Designing a minibinder against a bacterial RelE/ParE family toxin

The target, a toxin from a type II toxin-antitoxin system: MPLSAQRVFKTKWFNKAAQAAGISDAEPHKVARQLMQGLGDDLGGNVWKKRLDQNRKRGIVLNKAGRCWFFVFLFAKSDRDNIDAPELAAFRKLASDFGRCARADLDRLVELKARVEVCHD

The starting binder, 71 residues long: MDNMPELQERMNKFFDDKIEKMKKEGASEESIEKIKEKKKKYQKLFTLAFAKGELEVGKEVEKELKKLGLL

Computed backbone of the complex, before any changes:
């Protein structure tokens, strides 16, 4: 098992949205593995869109250094198909902000409960 | 500013319920389309407010880490 294994995080907002939708941590974990393989909608600027909840939902996922994935936003496909250019620009700024975060800082963010890490089984 | 996931669900349900009622009452396709466009406008406003709020949370955490000497 490589020392640089992927790490998966949820923002507090996403964690609450996922709980309300009945989405378990198994799904973000599985989705992150698919994203590592390039399986998802690459919106550029380290922003990805991915299917969740048996294709009923869409998740916005941010990438740092190819192996850290941050699940940040959730919406139903029945409500909208996509985000528009100004929304994407805003998510790209957020991805840049997360990209500056050092590994030790991610551990502190989890300890401070600013982020929720998705654990391996 | 309210970034709670429940607000997103309540907002979408409000518009969906209104559209469903309009269809049952025989409202014109044009009137229904106006409400659908309003739903899209509010979704955009919600998403932009959400992204701004997440950026602000990140800045606050950075400040705390700097205070602790971890950045």
């Amino acid at each position: 098992m490589p020392l640089s294994a992927q790490r998966v995080f949820k923002t507090k907002w996403f964690n609450k949205a996922a709980q309300a939708a009945g989405i378990s941590d198994a799904e973000p974990h599985k989705v992150a593995r698919q994203l590592m393989q390039g399986l998802g909608d690459d919106l550029g600027g380290n922003v990805w869109k991915k299917r969740l909840d048996q294709n009923r939902k869409r998740g916005i996922v941010l990438n740092k250094a190819g192996r850290c994935w941050f699940f940040v936003f959730l919406f139903a496909k029945s409500d909208r198909d996509n985000i528009d250019a100004p929304e994407l620009a805003a998510f790209r700024k957020l991805a840049s902000d997360f990209g500056r975060c050092a590994r030790a800082d991610l551990d502190r963010l989890v300890e401070l409960k600013a982020r929720v890490e998705v654990c391996h089984d | 500013m309210d970034n709670m996931p429940e607000l997103q669900e309540r907002m979408n349900k409000f518009f969906d319920d209104k559209i469903e009622k309009m269809k049952k009452e025989g409202a014109s396709e044009e009137s229904i389309e106006k409400i659908k466009e309003k739903k899209k406008k509010y979704q955009k406003l919600f998403t932009l407010a959400f992204a701004k709020g997440e950026l602000e949370v990140g800045k606050e955490v950075e400040k705390e880490l700097k205070k602790l000497g971890l950045l």

The site has a hydrophobic centre, formed by target Trp13, Val72, Phe73 and Phe91, beside a charged rim that includes Asp79, Arg80, Asp84 and Glu87. The binder meets it with two helices. Every structure and every effect on binding described here comes from computation rather than measurement.

Binder Pro5, in the first helix, rests against target Trp13, Lys16 and Ala17. Binder Thr47, in the second, touches target Phe73 and Phe91 and hydrogen-bonds to Arg80 and Glu87. What verdict would you give Pro5Gly/Thr47Leu?

Prediction: Unfavourable; binding falls sharply, and no reliable complex emerges. Glycine lacks proline's ring and leucine lacks threonine's hydroxyl, so lost packing or lost hydrogen bonds could be responsible.

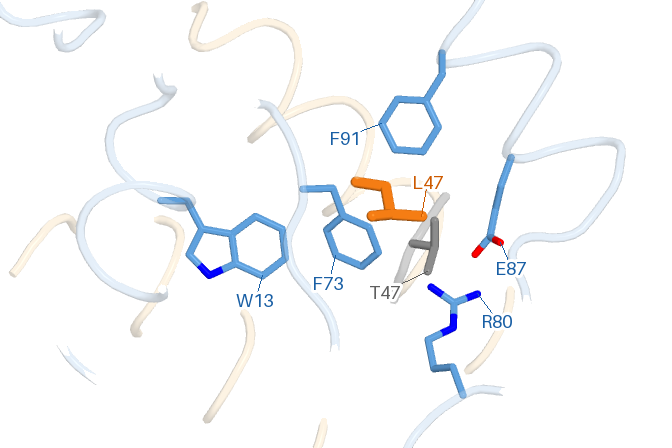
Thr47Leu, with the old side chain in gray, the new one in orange, and target Trp13, Phe73, Arg80, Glu87 and Phe91 in blue. Dashes in these pictures mark polar contacts in a single prediction; the description keeps to bonds found in a majority of the models.

Binder Asn12 hydrogen-bonds to target Asp79 from the first helix, while Val61 in the second has no steady partner. Is Asn12Glu/Val61Met worse at binding than the running best?

Prediction: Yes, worse, and the binder's placement is uncertain. Glutamate may repel target Asp79, although the methionine could also contribute.

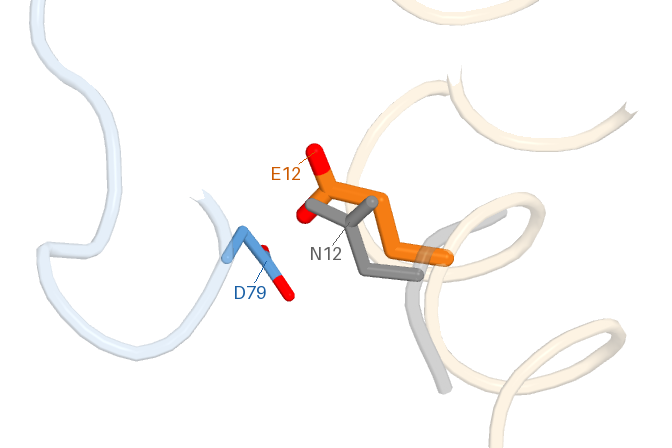
Asn12Glu beside target Asp79.

Binder Ala51, in the second helix, touches target Ala90. Does Ala51Val leave affinity intact?

Prediction: Affinity actually increases, by a large margin. Valine reaches target Phe91 as well as Ala90, probably filling hydrophobic space that alanine leaves open. Nearby, binder Glu54 gains a salt bridge to target Arg115, and binder Leu55 meets target Asp97. This variant becomes the running best.

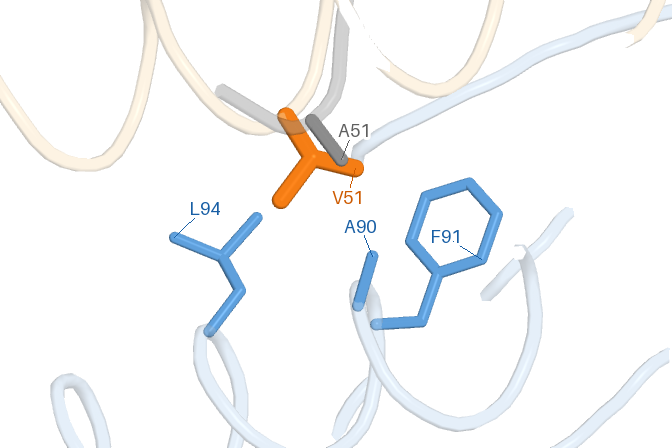
Ala51Val with target Ala90, Phe91 and Leu94.

Binder Phe50 sits among target Trp13, Val72, Phe73 and Phe91. One turn along, Glu54 touches target Thr11 and Leu94 and pairs with Arg115. What verdict would you give Phe50Ala/Glu54Asp?

Prediction: Unfavourable; binding drops steeply, with no dependable pose. Alanine probably leaves the hydrophobic centre unfilled, and the shorter aspartate may miss glutamate's partners.

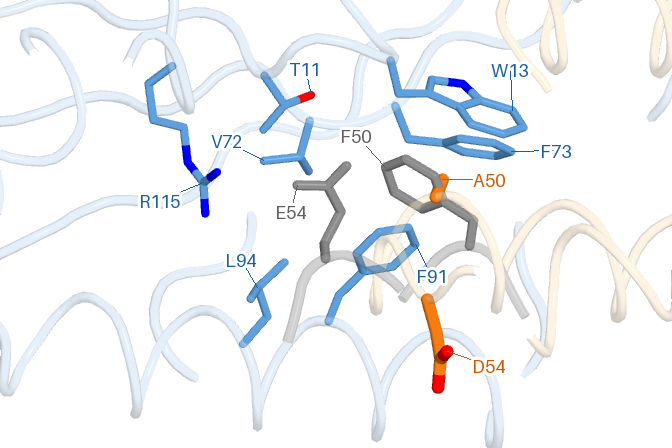
Phe50Ala/Glu54Asp with target Thr11, Trp13, Phe73, Phe91 and Arg115.

In the binder's first helix, Glu6 forms a salt bridge with target Lys16, and Asn12 hydrogen-bonds to target Asp79. Does Glu6Arg/Asn12Ile bind less well than the running best?

Prediction: Yes, less well. Arginine finds no steady partner, and isoleucine touches target Asp79 without a hydrogen bond. Either lost polar interaction could explain the decline.

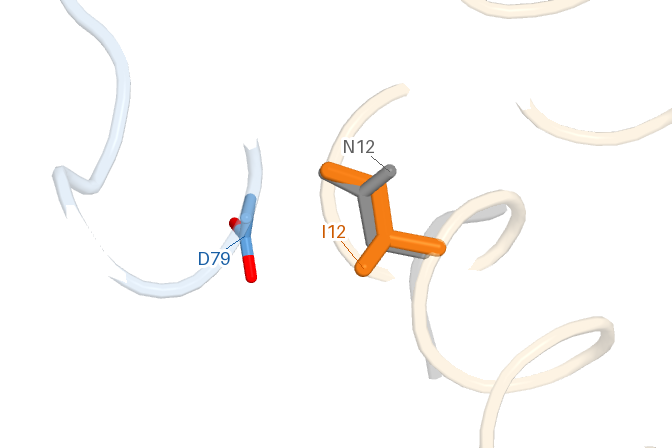
Asn12Ile beside target Asp79.

Binder Met4, in the opening loop, grazes target Trp13 and Lys16, while its neighbour Pro5 lies against both and against target Ala17. Does Met4Leu/Pro5Ile preserve affinity?

Prediction: No, affinity drops greatly, and the binder cannot be placed with confidence. Both new residues are hydrophobic, which suggests that shape, perhaps proline's rigid ring, matters here.

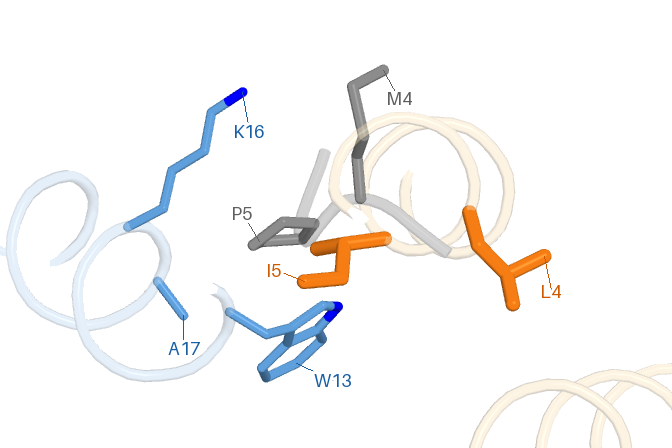
Met4Leu/Pro5Ile with target Trp13, Lys16 and Ala17.

Binder Phe50 occupies the aromatic centre, and binder Glu54 pairs with target Arg115. How would you judge Phe50Leu/Glu54Arg?

Prediction: Unfavourable; binding is far weaker, with no trustworthy pose. Leucine may be too small to replace the ring, and arginine brings positive charge toward target Arg115. Their effects cannot be separated.

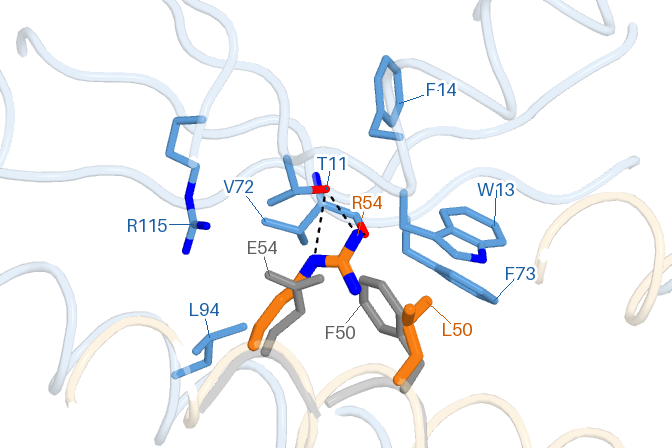
Phe50Leu/Glu54Arg with target Trp13, Val72, Phe73, Leu94 and Arg115.

Binder Gln8 touches target Trp13 and hydrogen-bonds to the backbone of target Leu74. Binder Val51 contacts target Ala90 and Phe91. Is Gln8Leu/Val51Gln worse at binding than the running best?

Prediction: Yes, much worse, and the arrangement of the complex is uncertain. A polar amide probably suits valine's hydrophobic niche poorly, though leucine at position 8 may share the blame.

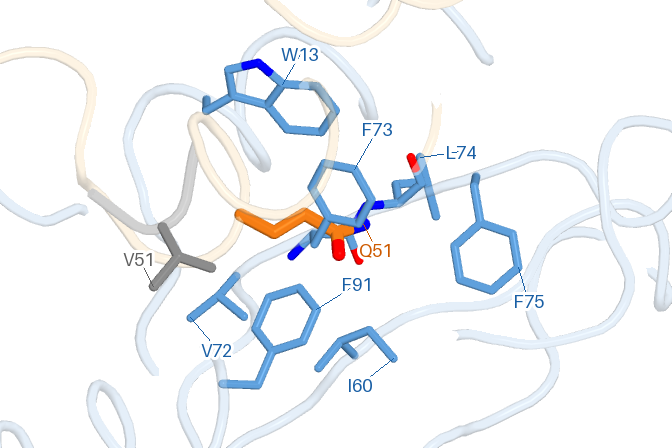
Val51Gln with target residues including Trp13, Phe73 and Phe91.

Binder Glu37 lies in the second helix without a lasting target contact. Does Glu37Arg leave affinity intact?

Prediction: Yes, affinity is about the same. Arginine also finds no partner, which probably explains why the charge reversal is tolerated, although binder Leu48 loses touch with target Glu87. The substitution is not kept.

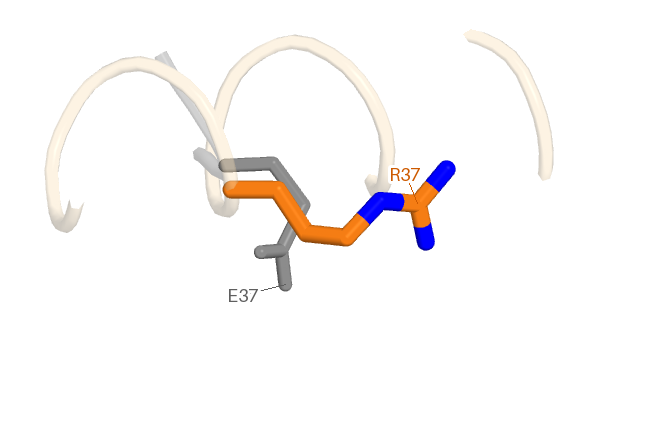
Glu37Arg, with no target residue near enough to draw.

Binder Leu65, late in the second helix, leans on target Arg108. What verdict would you give Leu65Phe?

Prediction: Neutral; binding is essentially flat. The ring reaches target Leu112 as well as Arg108, but the added contact brings no evident benefit, and leucine stays.

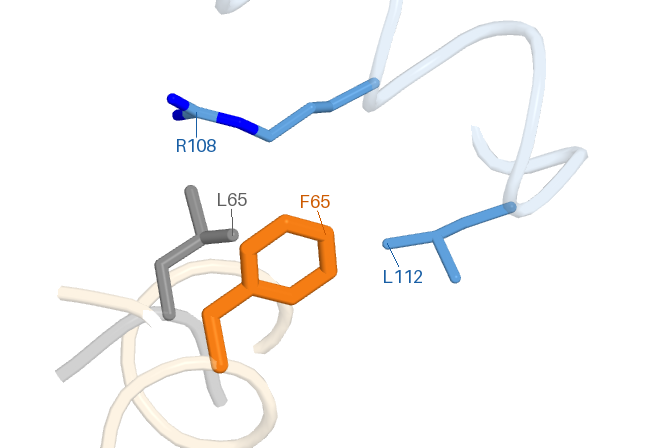
Leu65Phe with target Arg108 and Leu112.

Binder Pro5 contacts target Trp13, Lys16 and Ala17, and binder Glu54 contacts target Thr11, Leu94 and Arg115. Is Pro5Gln/Glu54Gln a weaker binder than the running best?

Prediction: Yes, far weaker. Binder Gln5 loses target Lys16, and binder Gln54 keeps only target Leu94. Binder Met4 settles against target Trp13, but binder Asn3 loses its backbone hydrogen bond to that residue. Both the disturbed helix start and the missing salt bridge may matter.

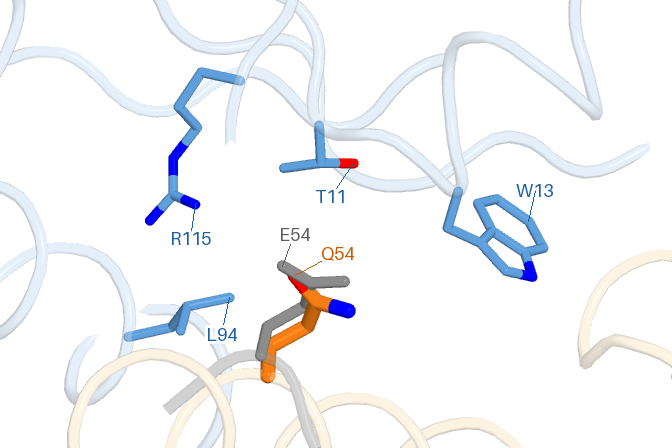
Glu54Gln with target Thr11, Trp13, Leu94 and Arg115.

Binder Gln43 hydrogen-bonds to the backbone of target Asp79 and lies against Arg80, while binder Glu54 pairs with target Arg115. Does affinity hold up under Gln43Arg/Glu54Gln?

Prediction: No, affinity drops. Arginine keeps the hydrogen bond but sits near the like charge of target Arg80, and glutamine again retains only target Leu94. Binder Gln8, Lys44 and Leu48 also lose packing. Poorer charge matching at either position is a plausible cause.

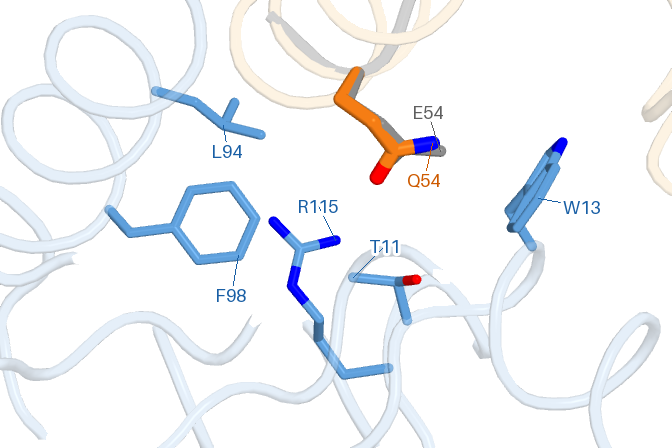
Glu54Gln with target Thr11, Leu94, Phe98 and Arg115.

Binder Leu55, in the second helix, rests on target Leu94 and Asp97. How would you judge Leu55Tyr?

Prediction: Unfavourable; binding goes down. Tyrosine keeps target Asp97 but loses Leu94, which binder Val51 now touches. Leucine's compact, nonpolar side chain seems the better fit.

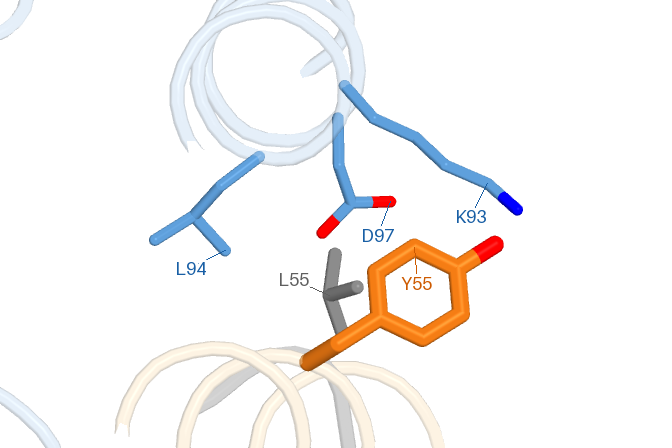
Leu55Tyr with target Lys93, Leu94 and Asp97.

Binder Phe46 touches target Trp13 and Phe73, and binder Val61 now touches target Leu109. Is Phe46Leu/Val61Tyr worse at binding than the running best?

Prediction: Yes, worse. Leucine makes no steady contact, while tyrosine reaches target Leu109 and Leu112. Target Trp13 gains binder Met4 but loses its hydrogen bond with binder Asn3. The cost could come from this rearrangement or from tyrosine's bulk.

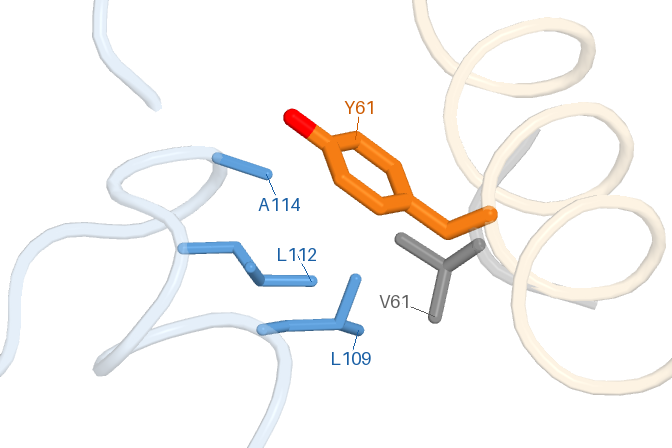
Val61Tyr with target Leu109, Leu112 and Ala114.

Binder Gly58, in the second helix, only brushes target Arg115, and the binder's terminal Leu71 has no steady partner. Does Gly58Gln/Leu71Asn leave affinity intact?

Prediction: Affinity actually increases. Glutamine lies against target Asp97, and asparagine lightly touches target Asp105. Replacing glycine may add packing and steady the helix, though neither substitution is tested alone. Both join Val51 in the running best.

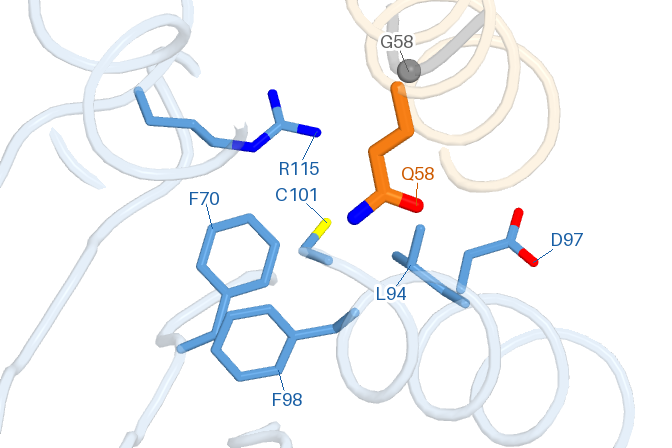
Gly58Gln with target Asp97, Phe98, Cys101 and Arg115.

Binder Leu55 now contacts target Lys93, Leu94 and Asp97. What verdict would you give Leu55Glu?

Prediction: Unfavourable; binding falls heavily, leaving no reliable pose. Despite the nearby target Lys93, glutamate probably sacrifices packing on Leu94 and repels Asp97. As with tyrosine, a more polar replacement seems unsuitable.

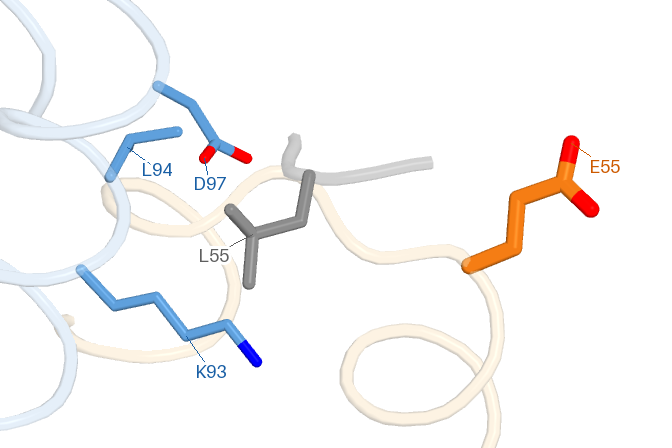
Leu55Glu with target Lys93, Leu94 and Asp97.

Binder Thr47 touches target Phe73 and Phe91 while hydrogen-bonding to Arg80 and Glu87, and binder Gln58 meets target Asp97. Does Thr47Lys/Gln58Asp bind less well than the running best?

Prediction: Yes, far less well, and no convincing complex forms. Lysine may be too long for threonine's niche, and aspartate may repel target Asp97.

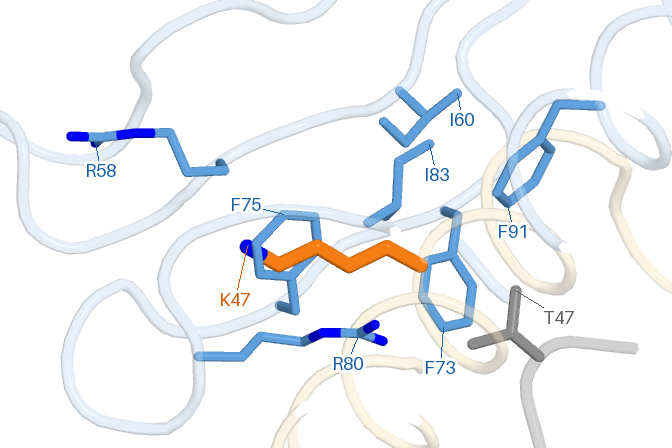
Thr47Lys with target residues including Phe73, Arg80 and Phe91.

Binder Gln8 contacts target Trp13 and the Leu74 backbone, and binder Gln58 rests on target Asp97. Does Gln8Thr/Gln58Met preserve affinity?

Prediction: No, affinity drops sharply. Threonine loses the hydrogen bond and only skims target Trp13, and binder Phe46 parts from target Trp13 and Phe73. Methionine touches target Asp97, Phe98 and Cys101 but lacks an amide for hydrogen bonding. This variant alone cannot show which change is costly.

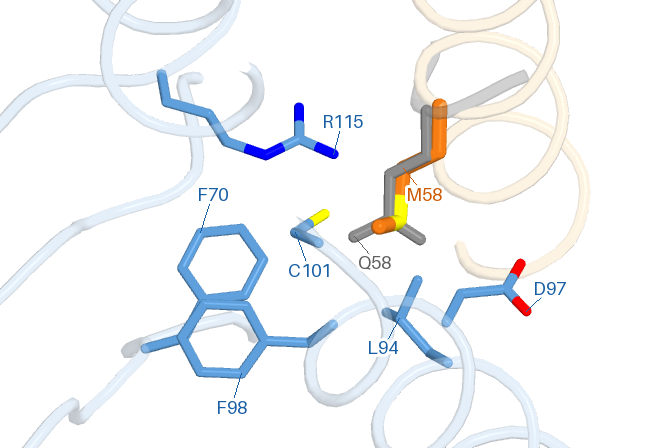
Gln58Met with target Asp97, Phe98, Cys101 and Arg115.

Binder Leu7, in the first helix, has no steady target contact, while its neighbour Gln8 meets target Trp13 and Leu74. What verdict would you give Leu7Glu/Gln8Thr?

Prediction: Favourable; binding goes up, and both substitutions are kept. Glutamate has no steady partner, and threonine just grazes target Trp13. Binder Glu6 gains packing and a salt bridge with target Lys16, binder Phe50 trades target Phe91 for Thr11, and binder Phe46 again loses its aromatic partners. These contacts do not clearly explain the gain. Since both variants carry Thr8, the previous loss may stem from Met58, unless Glu7 compensates for the threonine here.

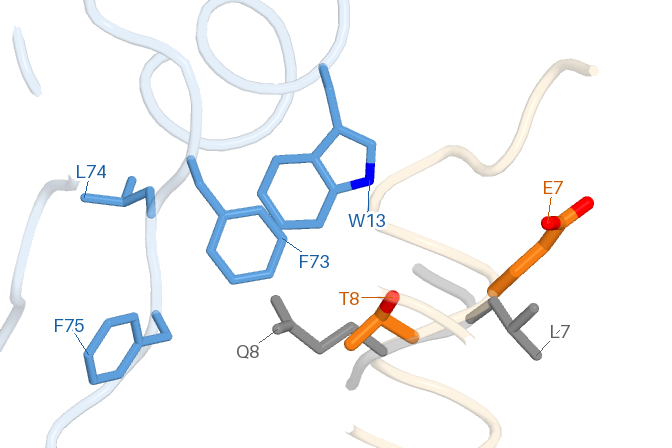
Leu7Glu/Gln8Thr with target Trp13, Phe73, Leu74 and Phe75.

The best design overall carries Leu7Glu/Gln8Thr/Ala51Val/Gly58Gln/Leu71Asn and has a confidently modelled interface, with far better predicted binding than the start: MDNMPEETERMNKFFDDKIEKMKKEGASEESIEKIKEKKKKYQKLFTLAFVKGELEVQKEVEKELKKLGLN

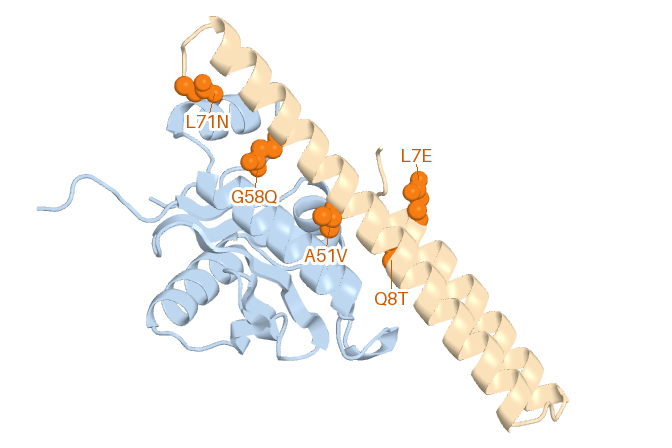
The final complex, with the target in pale blue, the binder in pale orange and side chains that differ from the start as orange spheres.

Against this target, the predictions favour a closely fitted hydrophobic face on the binder's second helix. The clearest evidence is for binder Val51, against target Ala90, Phe91 and Leu94, and binder Leu55, against target Leu94 and its neighbours. Paired substitutions also support keeping the binder's aromatic Phe50 in the centre, its small, hydroxyl-bearing Thr47 where centre meets rim, and its Pro5 against target Trp13.

Around that face, the predictions favour matched polar groups, though this evidence also comes from pairs. In the final model, binder Asn12 and Gln43 hydrogen-bond to target Asp79, binder Glu6 pairs with target Lys16, and binder Gln58 hydrogen-bonds to target Arg115 and the Asp97 backbone. Glutamate remains the preferred residue at binder position 54, although its salt bridge is absent from that model.

The predictions discourage polar replacements at binder positions 51 and 55, a smaller side chain at 50, and new like charges beside target Asp79, Arg80, Asp97 or Arg115. Larger rings at binder positions 61 and 65 reach more of the target, but neither variant carrying one is predicted to bind better.